# Side-chain changes in an antibody against a DUF4031 domain-containing protein

The covered surface of the target, a bacterial DUF4031 domain-containing protein, consists of two helical stretches and their adjoining loops. One stretch is largely hydrophobic, while the other mixes charged and polar side chains with a methionine. The binder is an antibody Fv.

Target sequence: MSVYVDEPFMESRGKRWAHLTADSAEELHAFAELLGLLRQSFQTTPGKPWKDHYDVTESTRERAIGMGAIPESSKGGVERRSKARRQARERP

Starting design: VH: QVQLVQSGAEVKKPGASVKVSCKASGYNSTKYLIHWVRQAPGQGLEWMGWIIFGLELTNFAQIFQGRVTLTRDTSISTAYMDLNRLKSDDTAVYYCAREGYIFLQGQWVLMMVWGAGTTVTVSS VL: DIQMTQSPSSLSASVGDRVTITCQASQDIYELLNWYQQQPGKAPKLLIYDASSLYTGVPSRFSGSGSGTDFTFTISSLQPEDIGTYYCQQARRLYTFGGGTKLEIK

A model of the two together, with the target as the first chain:
Amino acid sequence: MSVYVDEPFMESRGKRWAHLTADSAEELHAFAELLGLLRQSFQTTPGKPWKDHYDVTESTRERAIGMGAIPESSKGGVERRSKARRQARERP
Amino acid sequence: QVQLVQSGAEVKKPGASVKVSCKASGYNSTKYLIHWVRQAPGQGLEWMGWIIFGLELTNFAQIFQGRVTLTRDTSISTAYMDLNRLKSDDTAVYYCAREGYIFLQGQWVLMMVWGAGTTVTVSS
Amino acid sequence: DIQMTQSPSSLSASVGDRVTITCQASQDIYELLNWYQQQPGKAPKLLIYDASSLYTGVPSRFSGSGSGTDFTFTISSLQPEDIGTYYCQQARRLYTFGGGTKLEIK
């Protein structure tokens, strides 16, 4: 069971932002609750669970890493999500 | 209301081990952290580690790696801290603290609750 | 790892005084800093989280500010029940407490 944060990808209102993702929605939501992230801030696309994430500030990203989230490069994150996309398309 | 009840005082000899329990009551969330913090007589607070209820994740301060084990029993809402190979400078009050969020009035509210502490005395 | 330097180590003040305590982190911790109060014979309790957010139920005379490495905790008007030891604690990587500030009432 693993939760991930990528490199900050965008700057908005003086803060840098990254994505919090996980191997499953259940793990993602559990970890987000531990960070105090609102469930309504969850980003999802119907039929595309590999895109599920929360947007987090750089400081929240740092707290997530301190709590056990795995930092990943942008390239490594794309590869992991591509694998998840293939597995989702193979489900019954 | 949330309360953390810790096990009673312990007197140990050097080289022994101690297990302190921390039972949560009055709170129904399954997703929170239990921190362990100790305080030697007349000294400041020292963080030891945490365990997450709801996920199987732990982390420790480097000086306790290899000596401390944190476990949980979710069926009775209880966390445990085991410290082995005790030394006299492990004499301290050991606290547990619960950190988590509850949903109130449309927002997550941080909840941080401390146990009353467990005195562990290590003497030859 | 991240060290926290807290000052002063002790201070004495009168009821009604403004009290200021500082903490300095050895590296950038963003706003990930908490402030705790420990009254004599009691467990610590959280007062301020994320540098400036007031914990639920804590009186508004308590406040915090700062980001990066330099942080300040303030009691705007000291009350008799504010006696105790105050600690800062970083939460960026693991937890590290400052050395504490013992506050006494004259």
């Amino acid at each position: 069971m693993s939760v991930y944060v990528d490199e900050p990808f965008m700057e908005s209102r003086g803060k840098r932002w990254a994505h919090l993702t996980a191997d499953s929605a259940e793990e993602l939501h559990a970890f987000a609750e531990l960070l105090g992230l609102l469930r309504q801030s969850f980003q999802t696309t119907p039929g595309k669970p590999w895109k599920d994430h929360y947007d987090v500030t750089e400081s929240t990203r740092e707290r997530a890493i301190g709590m056990g989230a795995i930092p990943e490069s942008s390239k490594g994150g794309v590869e992991r999500r591509s694998k998840a996309r293939r597995q989702a398309r193979e489900r019954p | 209301q949330v309360q953390l009840v810790q096990s009673g005082a312990e007197v140990k000899k050097p080289g022994a081990s101690v297990k302190v329990s921390c039972k949560a009551s009055g709170y129904n969330s399954t997703k929170y952290l239990i921190h362990w913090v100790r305080q030697a007589p007349g000294q400041g607070l020292e963080w030891m580690g945490w365990i997450i209820f709801g996920l199987e994740l732990t982390n420790f301060a480097q000086i306790f790696q290899g000596r401390v084990t944190l476990t949980r029993d979710t069926s009775i809402s209880t966390a445990y801290m085991d410290l082995n190979r005790l030394k006299s400078d492990d004499t301290a009050v050991y606290y547990c603290a619960r950190e988590g969020y509850i949903f109130l009035q449309g927002q997550w509210v941080l909840m941080m609750v401390w146990g009353a502490g467990t005195t562990v005395t290590v003497s030859s | 790892d991240i060290q926290m330097t807290q000052s002063p180590s002790s201070l004495s003040a009168s009821v009604g005084d403004r009290v200021t305590i500082t903490c300095q982190a050895s590296q950038d911790i963003y706003e990930l800093l908490n402030w705790y109060q420990q009254q004599p014979g009691k467990a610590p309790k959280l007062l301020i989280y994320d540098a400036s957010s007031l914990y639920t139920g804590v009186p508004s005379r308590f406040s915090g500010s700062g980001s990066g490495t330099d942080f300040t905790f303030t009691i705007s008007s000291l009350q008799p029940e504010d006696i105790g030891t105050y600690y800062c604690q970083q939460a960026r990587r693991l937890y590290t407490f400052g050395g504490g500030t013992k506050l006494e009432i004259k």

Numbering is sequential along each chain rather than by an antibody convention. All structures and effects on binding are computed predictions, not measurements. Each variant is built on and compared with the reference, the best design up to that point.

## Heavy-chain Leu57 to Lys and Trp108 to Ile

The variant with heavy-chain Leu57 to Lys and Trp108 to Ile has higher predicted affinity than the starting design. In CDR-H3, Ile108 keeps tryptophan's packing on target Gly36 and Leu38 but gives up Glu33 and Leu37, including a backbone hydrogen bond. Heavy-chain Phe103 now also reaches Leu38, while Lys57 only grazes target Gly68. These contacts do not readily explain the gain. Both changes enter the reference.

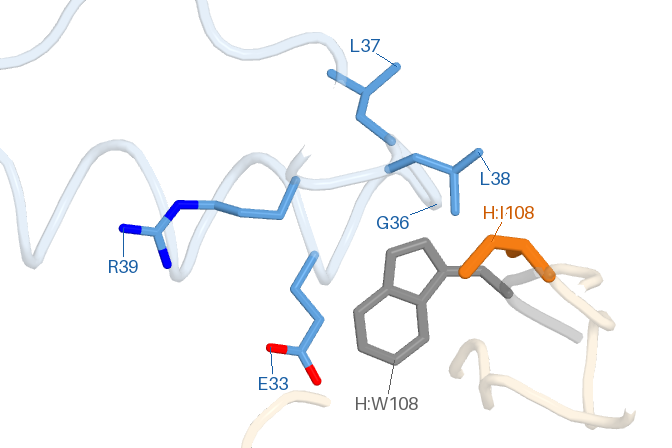
Heavy-chain Trp108 to Ile near target Gly36 and Leu38, with the old side chain gray, the new one orange and target residues blue. Only one of the repeated predictions is pictured each time, with dashes for its possible hydrogen bonds; some don't hold up in repeat predictions, and the text doesn't count them.

## Light-chain Tyr30 to Phe and Glu31 to Tyr

With light-chain Tyr30 to Phe and Glu31 to Tyr, the binder is expected to fall far short of the reference. In CDR-L1, Phe30 still rests on target Glu58 and Glu62, and Tyr31 preserves the hydrogen bond to target Ser59. The cause is not evident from these contacts.

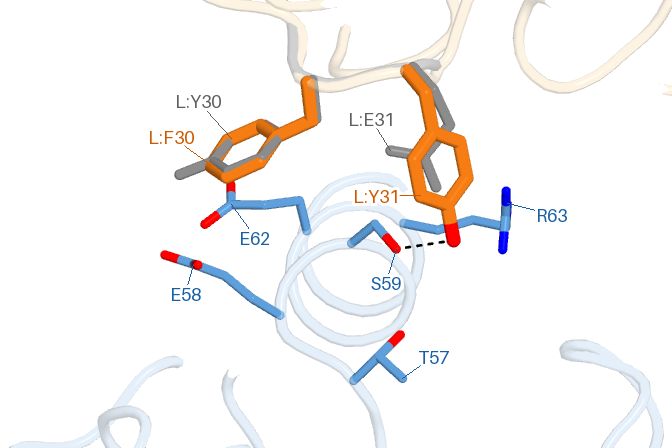
Light-chain Tyr30 to Phe and Glu31 to Tyr beside target Glu58, Ser59 and Glu62.

## Heavy-chain Ile108 to Arg and light-chain Leu32 to Tyr

Introduced together, heavy-chain Ile108 to Arg and light-chain Leu32 to Tyr are a setback for predicted binding. Arg108 adds a hydrogen bond to the target Gly36 backbone, and Tyr32 bonds to the backbone of target Ser59 and Thr60. However, light-chain Arg92 and Arg93 stop packing on target Glu62 and Ile65, respectively, so the larger ring may displace its neighbors.

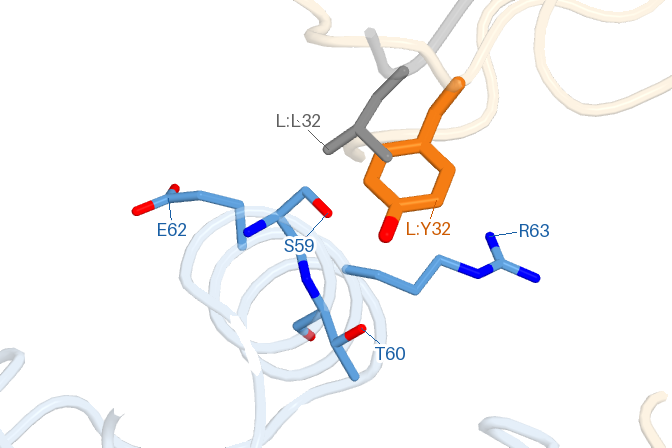
Light-chain Leu32 to Tyr near target Ser59, Thr60 and Arg63.

## Heavy-chain Phe103 to Ile and light-chain Tyr95 to Phe

For heavy-chain Phe103 to Ile with light-chain Tyr95 to Phe, computed binding is essentially unchanged. Isoleucine covers target Leu38 as the ring did, and position 95 loses only a marginal contact with target Met67. The reference stands.

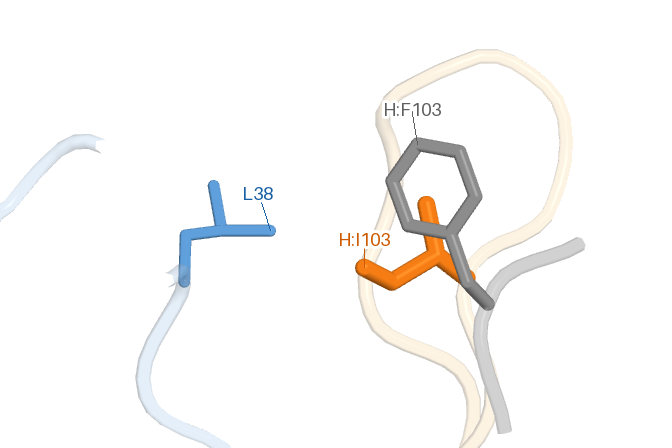
Heavy-chain Phe103 to Ile beside target Leu38.

## Heavy-chain Ile52 to Val and light-chain Leu32 to Phe

The verdict on heavy-chain Ile52 to Val with light-chain Leu32 to Phe is much weaker predicted binding. Val52 still meets target Leu34, and Phe32 adds target Ser59 to leucine's contact with Arg63. Light-chain Arg93 again loses target Ile65. Both rings tried at position 32 accompany a decline, suggesting limited room, although neither is tested alone.

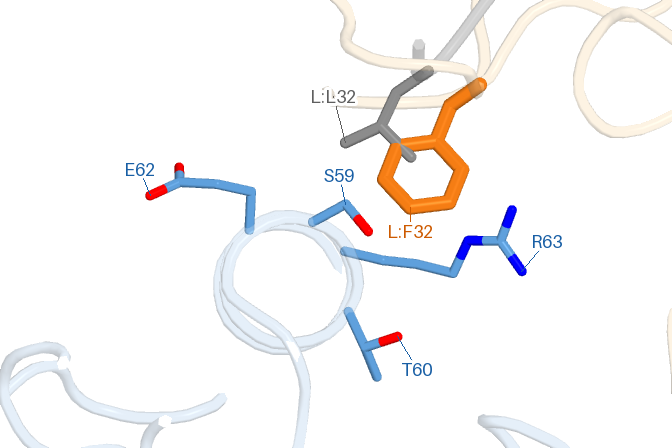
Light-chain Leu32 to Phe near target Ser59 and Arg63.

## Heavy-chain Lys31 to Val and Leu55 to Phe

Heavy-chain Lys31 to Val with Leu55 to Phe moves predicted affinity up. In CDR-H1, Val31 retains target Ala30 and Glu33 and adds Leu34. In CDR-H2, where leucine only brushed the surface, Phe55 lies against target Met1, Glu27, Ala30 and Phe31. Fuller coverage of this hydrophobic patch plausibly explains the gain, and both changes are carried forward.

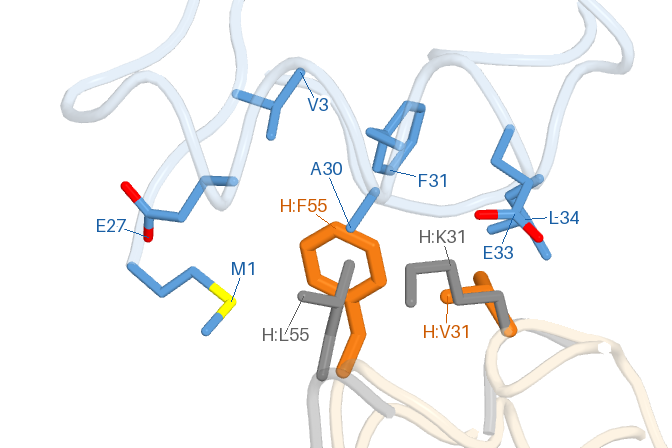
Heavy-chain Lys31 to Val and Leu55 to Phe against target Met1, Glu27, Ala30, Phe31 and Leu34.

## Heavy-chain Ile34 to Met and Phe55 to Leu

The variant with heavy-chain Ile34 to Met and Phe55 to Leu has predicted affinity similar to the reference. Neither side chain at position 34 makes lasting target contact. Leu55 keeps target Ala30 and Phe31, and heavy-chain Leu33 picks up target Leu34 and Met67. The ring thus appears dispensable here, though the reference retains it.

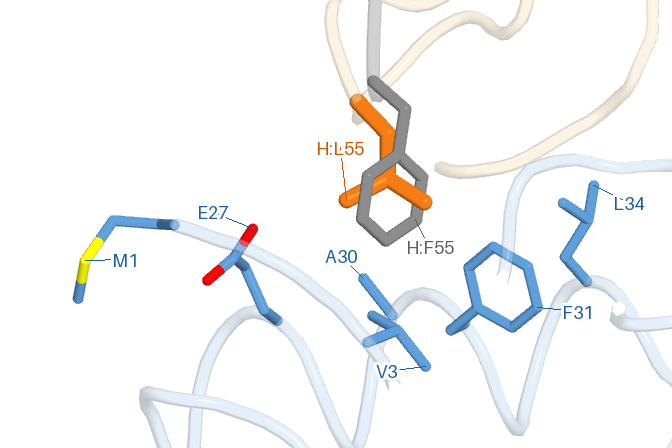
Heavy-chain Phe55 to Leu near target Ala30 and Phe31.

## Heavy-chain Tyr101 to Ser and light-chain Tyr30 to Asn

With heavy-chain Tyr101 to Ser and light-chain Tyr30 to Asn, the binder is predicted to underperform the reference badly. Tyr101, in CDR-H3, spans target Leu34, Leu35 and Gly36, whereas serine keeps only Leu35 and bonds to target Arg63. Asn30 all but leaves the target's polar helix. Small polar groups probably cannot replace the surface these rings bury.

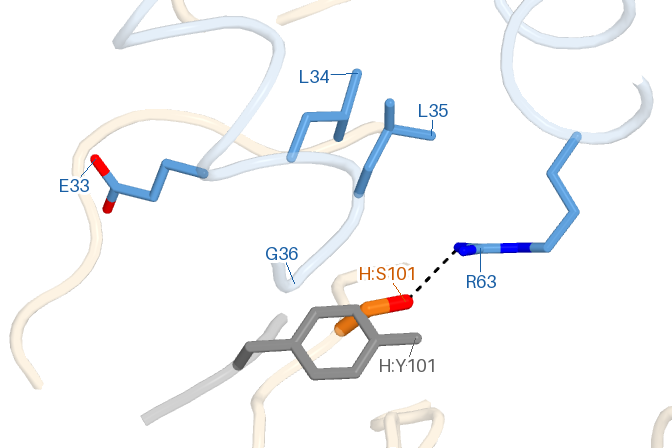
Heavy-chain Tyr101 to Ser near target Leu34, Leu35, Gly36 and Arg63.

## Heavy-chain Tyr101 to Met and light-chain Arg92 to Asn

In this binder, heavy-chain Tyr101 to Met with light-chain Arg92 to Asn impairs modelled binding. Met101 holds only target Gly36. Asn92, in CDR-L3, still touches target Glu62 but lacks the charge for a salt bridge. Either loss could be responsible.

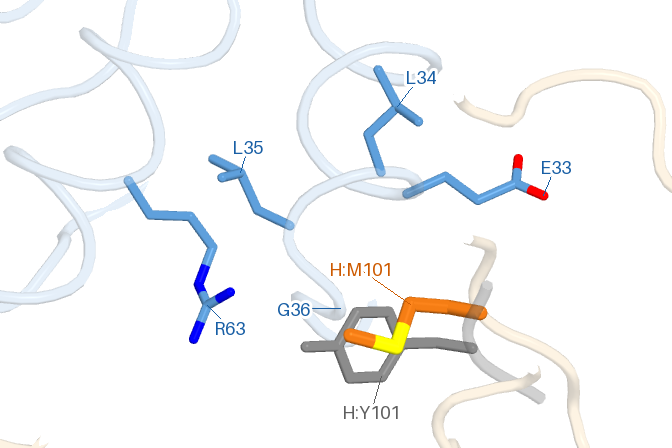
Heavy-chain Tyr101 to Met near target Leu34, Leu35 and Gly36.

## Heavy-chain Val31 to Leu and Glu99 to Gln

Heavy-chain Val31 to Leu with Glu99 to Gln brings no appreciable change in computed binding. Leu31 covers the same target residues as valine. Gln99 forfeits the salt bridge to target Arg63, which is either dispensable or offset by new heavy-chain hydrogen bonds to the backbone of target Gly66 and Gly68. Neither change is kept.

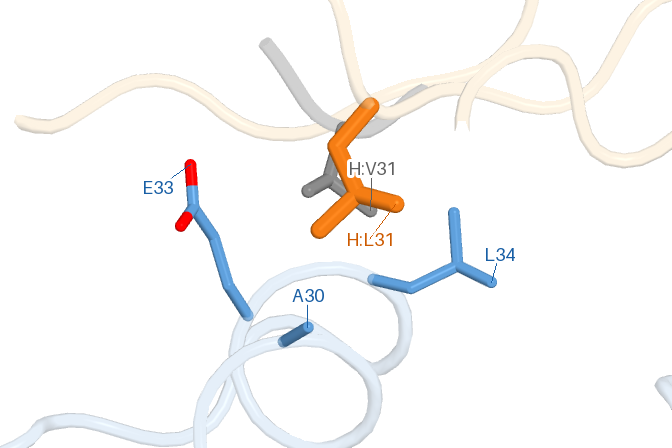
Heavy-chain Val31 to Leu against target Ala30, Glu33 and Leu34.

## Heavy-chain Phe55 to Asp and Lys57 to Thr

For heavy-chain Phe55 to Asp with Lys57 to Thr, predicted binding worsens. Neither new residue holds a stable target contact. Lys57 had little to lose, so the likelier cause is Asp55, whose carboxylate suits neither the hydrophobic patch nor the nearby target Glu27.

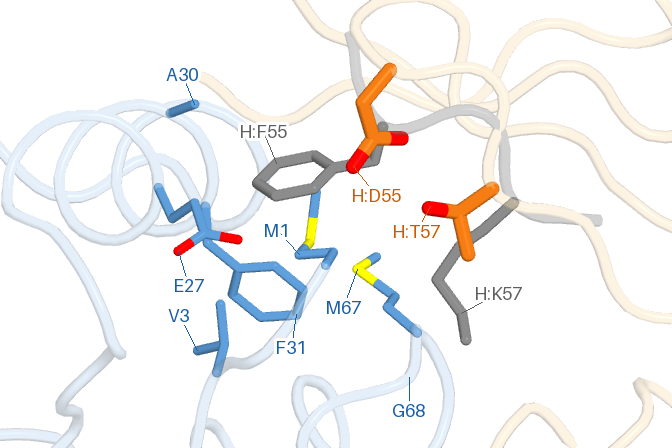
Heavy-chain Phe55 to Asp and Lys57 to Thr near target Glu27, Phe31 and Gly68.

## Heavy-chain Tyr101 to Phe and Ile108 to Arg

Heavy-chain Tyr101 to Phe with Ile108 to Arg leaves predicted affinity flat. Phe101 loses target Leu34 but still spans Leu35 and Gly36, suggesting that the ring matters more than the hydroxyl. Arg108 keeps only target Gly36, and its tolerance here points to light-chain Tyr32 as the earlier liability. The reference is unchanged.

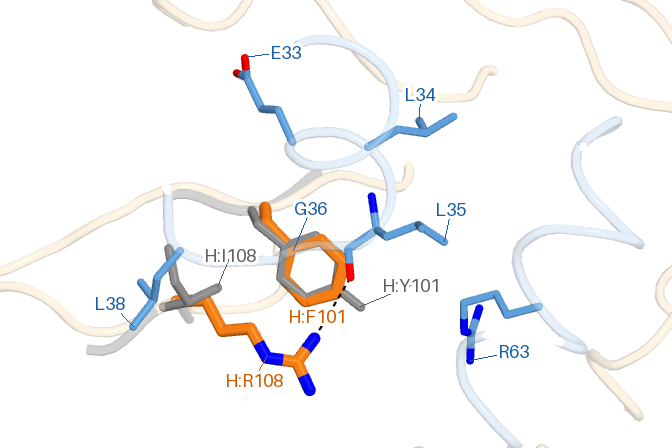
Heavy-chain Tyr101 to Phe and Ile108 to Arg near target Leu35, Gly36 and Leu38.

## Heavy-chain Tyr101 to Leu and light-chain Tyr30 to Phe

The variant with heavy-chain Tyr101 to Leu and light-chain Tyr30 to Phe has lower predicted affinity. Leu101 keeps target Leu35 but exchanges Leu34 and Gly36 for Arg63. Phe30 loses target Ser59 and, lacking a hydroxyl, the hydrogen bond to Glu58. The two effects cannot be separated.

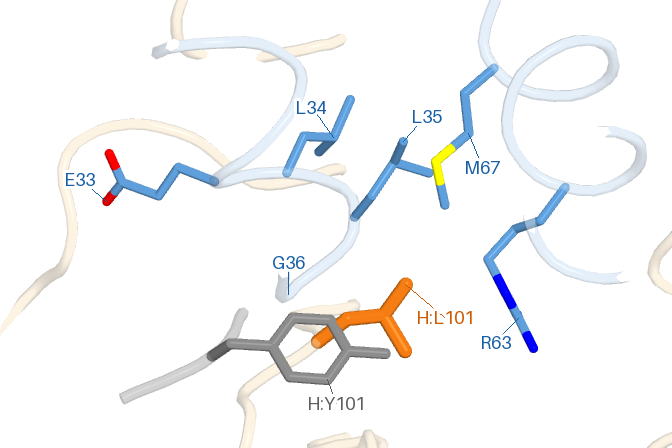
Heavy-chain Tyr101 to Leu near target Leu35, Gly36 and Arg63.

## Heavy-chain Tyr101 to Leu and light-chain Ala91 to Ser

Carrying heavy-chain Tyr101 to Leu and light-chain Ala91 to Ser, the binder is expected to trail the reference by a wide margin. Ser91, like alanine, only skims target Arg63. Leu101 again abandons target Leu34 and Gly36, making it the more probable cause.

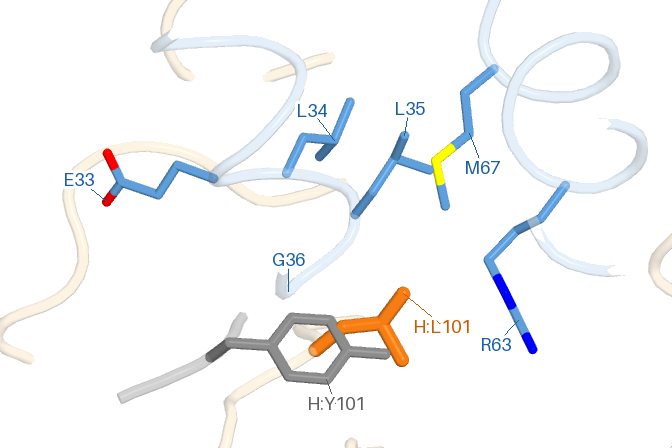
Heavy-chain Tyr101 to Leu beside target Leu34, Leu35, Gly36 and Arg63.

## Heavy-chain Lys57 to Arg and light-chain Glu31 to Asp

Introduced together, heavy-chain Lys57 to Arg and light-chain Glu31 to Asp are neutral for predicted binding. Both conserve charge: Arg57 settles on target Gly68, and Asp31 maintains the hydrogen bond to target Ser59. Light-chain Tyr30 loses its bond to target Glu58, and light-chain Arg93 its salt bridge to target Glu62, without evident cost. The reference stays.

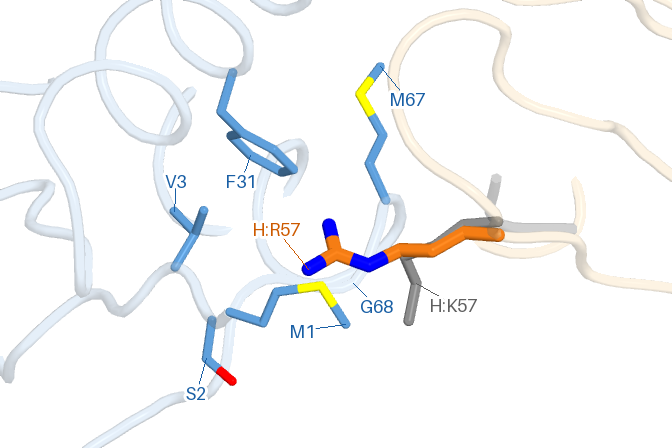
Heavy-chain Lys57 to Arg near target Met67 and Gly68.

## Heavy-chain Val31 to Leu and Tyr101 to Leu

With heavy-chain Val31 to Leu and Tyr101 to Leu, computed binding drops steeply. Leu31 slips off target Glu33, while Leu101 trades target Leu34 and Gly36 for Arg63 and Met67. Since Leu31 is tolerated in another variant, the missing ring is the likelier explanation.

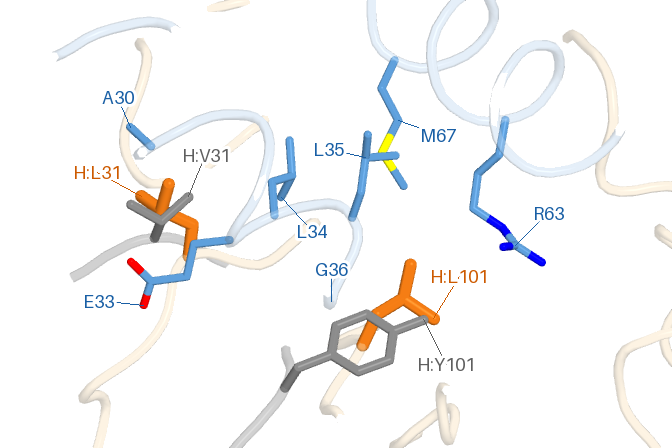
Heavy-chain Val31 to Leu and Tyr101 to Leu near target Glu33, Leu34, Leu35 and Arg63.

## The resulting design and what the target favors

The best design carries heavy-chain Lys31 to Val, Leu55 to Phe, Leu57 to Lys and Trp108 to Ile. It is predicted to bind better than the start, with moderate confidence in the modelled interface.

Final design: VH: QVQLVQSGAEVKKPGASVKVSCKASGYNSTVYLIHWVRQAPGQGLEWMGWIIFGFEKTNFAQIFQGRVTLTRDTSISTAYMDLNRLKSDDTAVYYCAREGYIFLQGQIVLMMVWGAGTTVTVSS VL: DIQMTQSPSSLSASVGDRVTITCQASQDIYELLNWYQQQPGKAPKLLIYDASSLYTGVPSRFSGSGSGTDFTFTISSLQPEDIGTYYCQQARRLYTFGGGTKLEIK

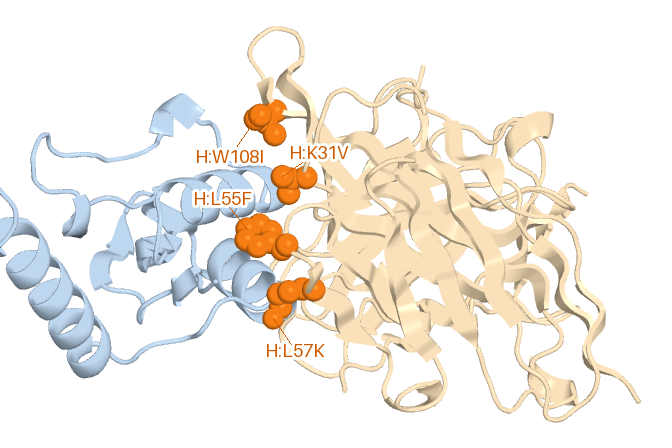
The whole final complex, with the target pale blue, the binder pale orange and side chains that differ from the start as orange spheres.

Although every variant combines changes, the predictions consistently favor an aromatic ring at heavy-chain position 101, across target Leu35 and Gly36. They also favor nonpolar side chains around target Ala30, Phe31 and Leu34: valine or leucine at heavy-chain 31, and phenylalanine or leucine at 55. Heavy-chain 57, 103 and 108 appear more permissive.

Against the target's polar helix, the predictions favor light-chain Tyr30, an acidic residue at 31, leucine at 32 and, tentatively, Arg92 opposite target Glu62. They argue against removing the ring at heavy-chain 101, placing an acid at heavy-chain 55, replacing light-chain Tyr30, or putting an aromatic residue at light-chain 32.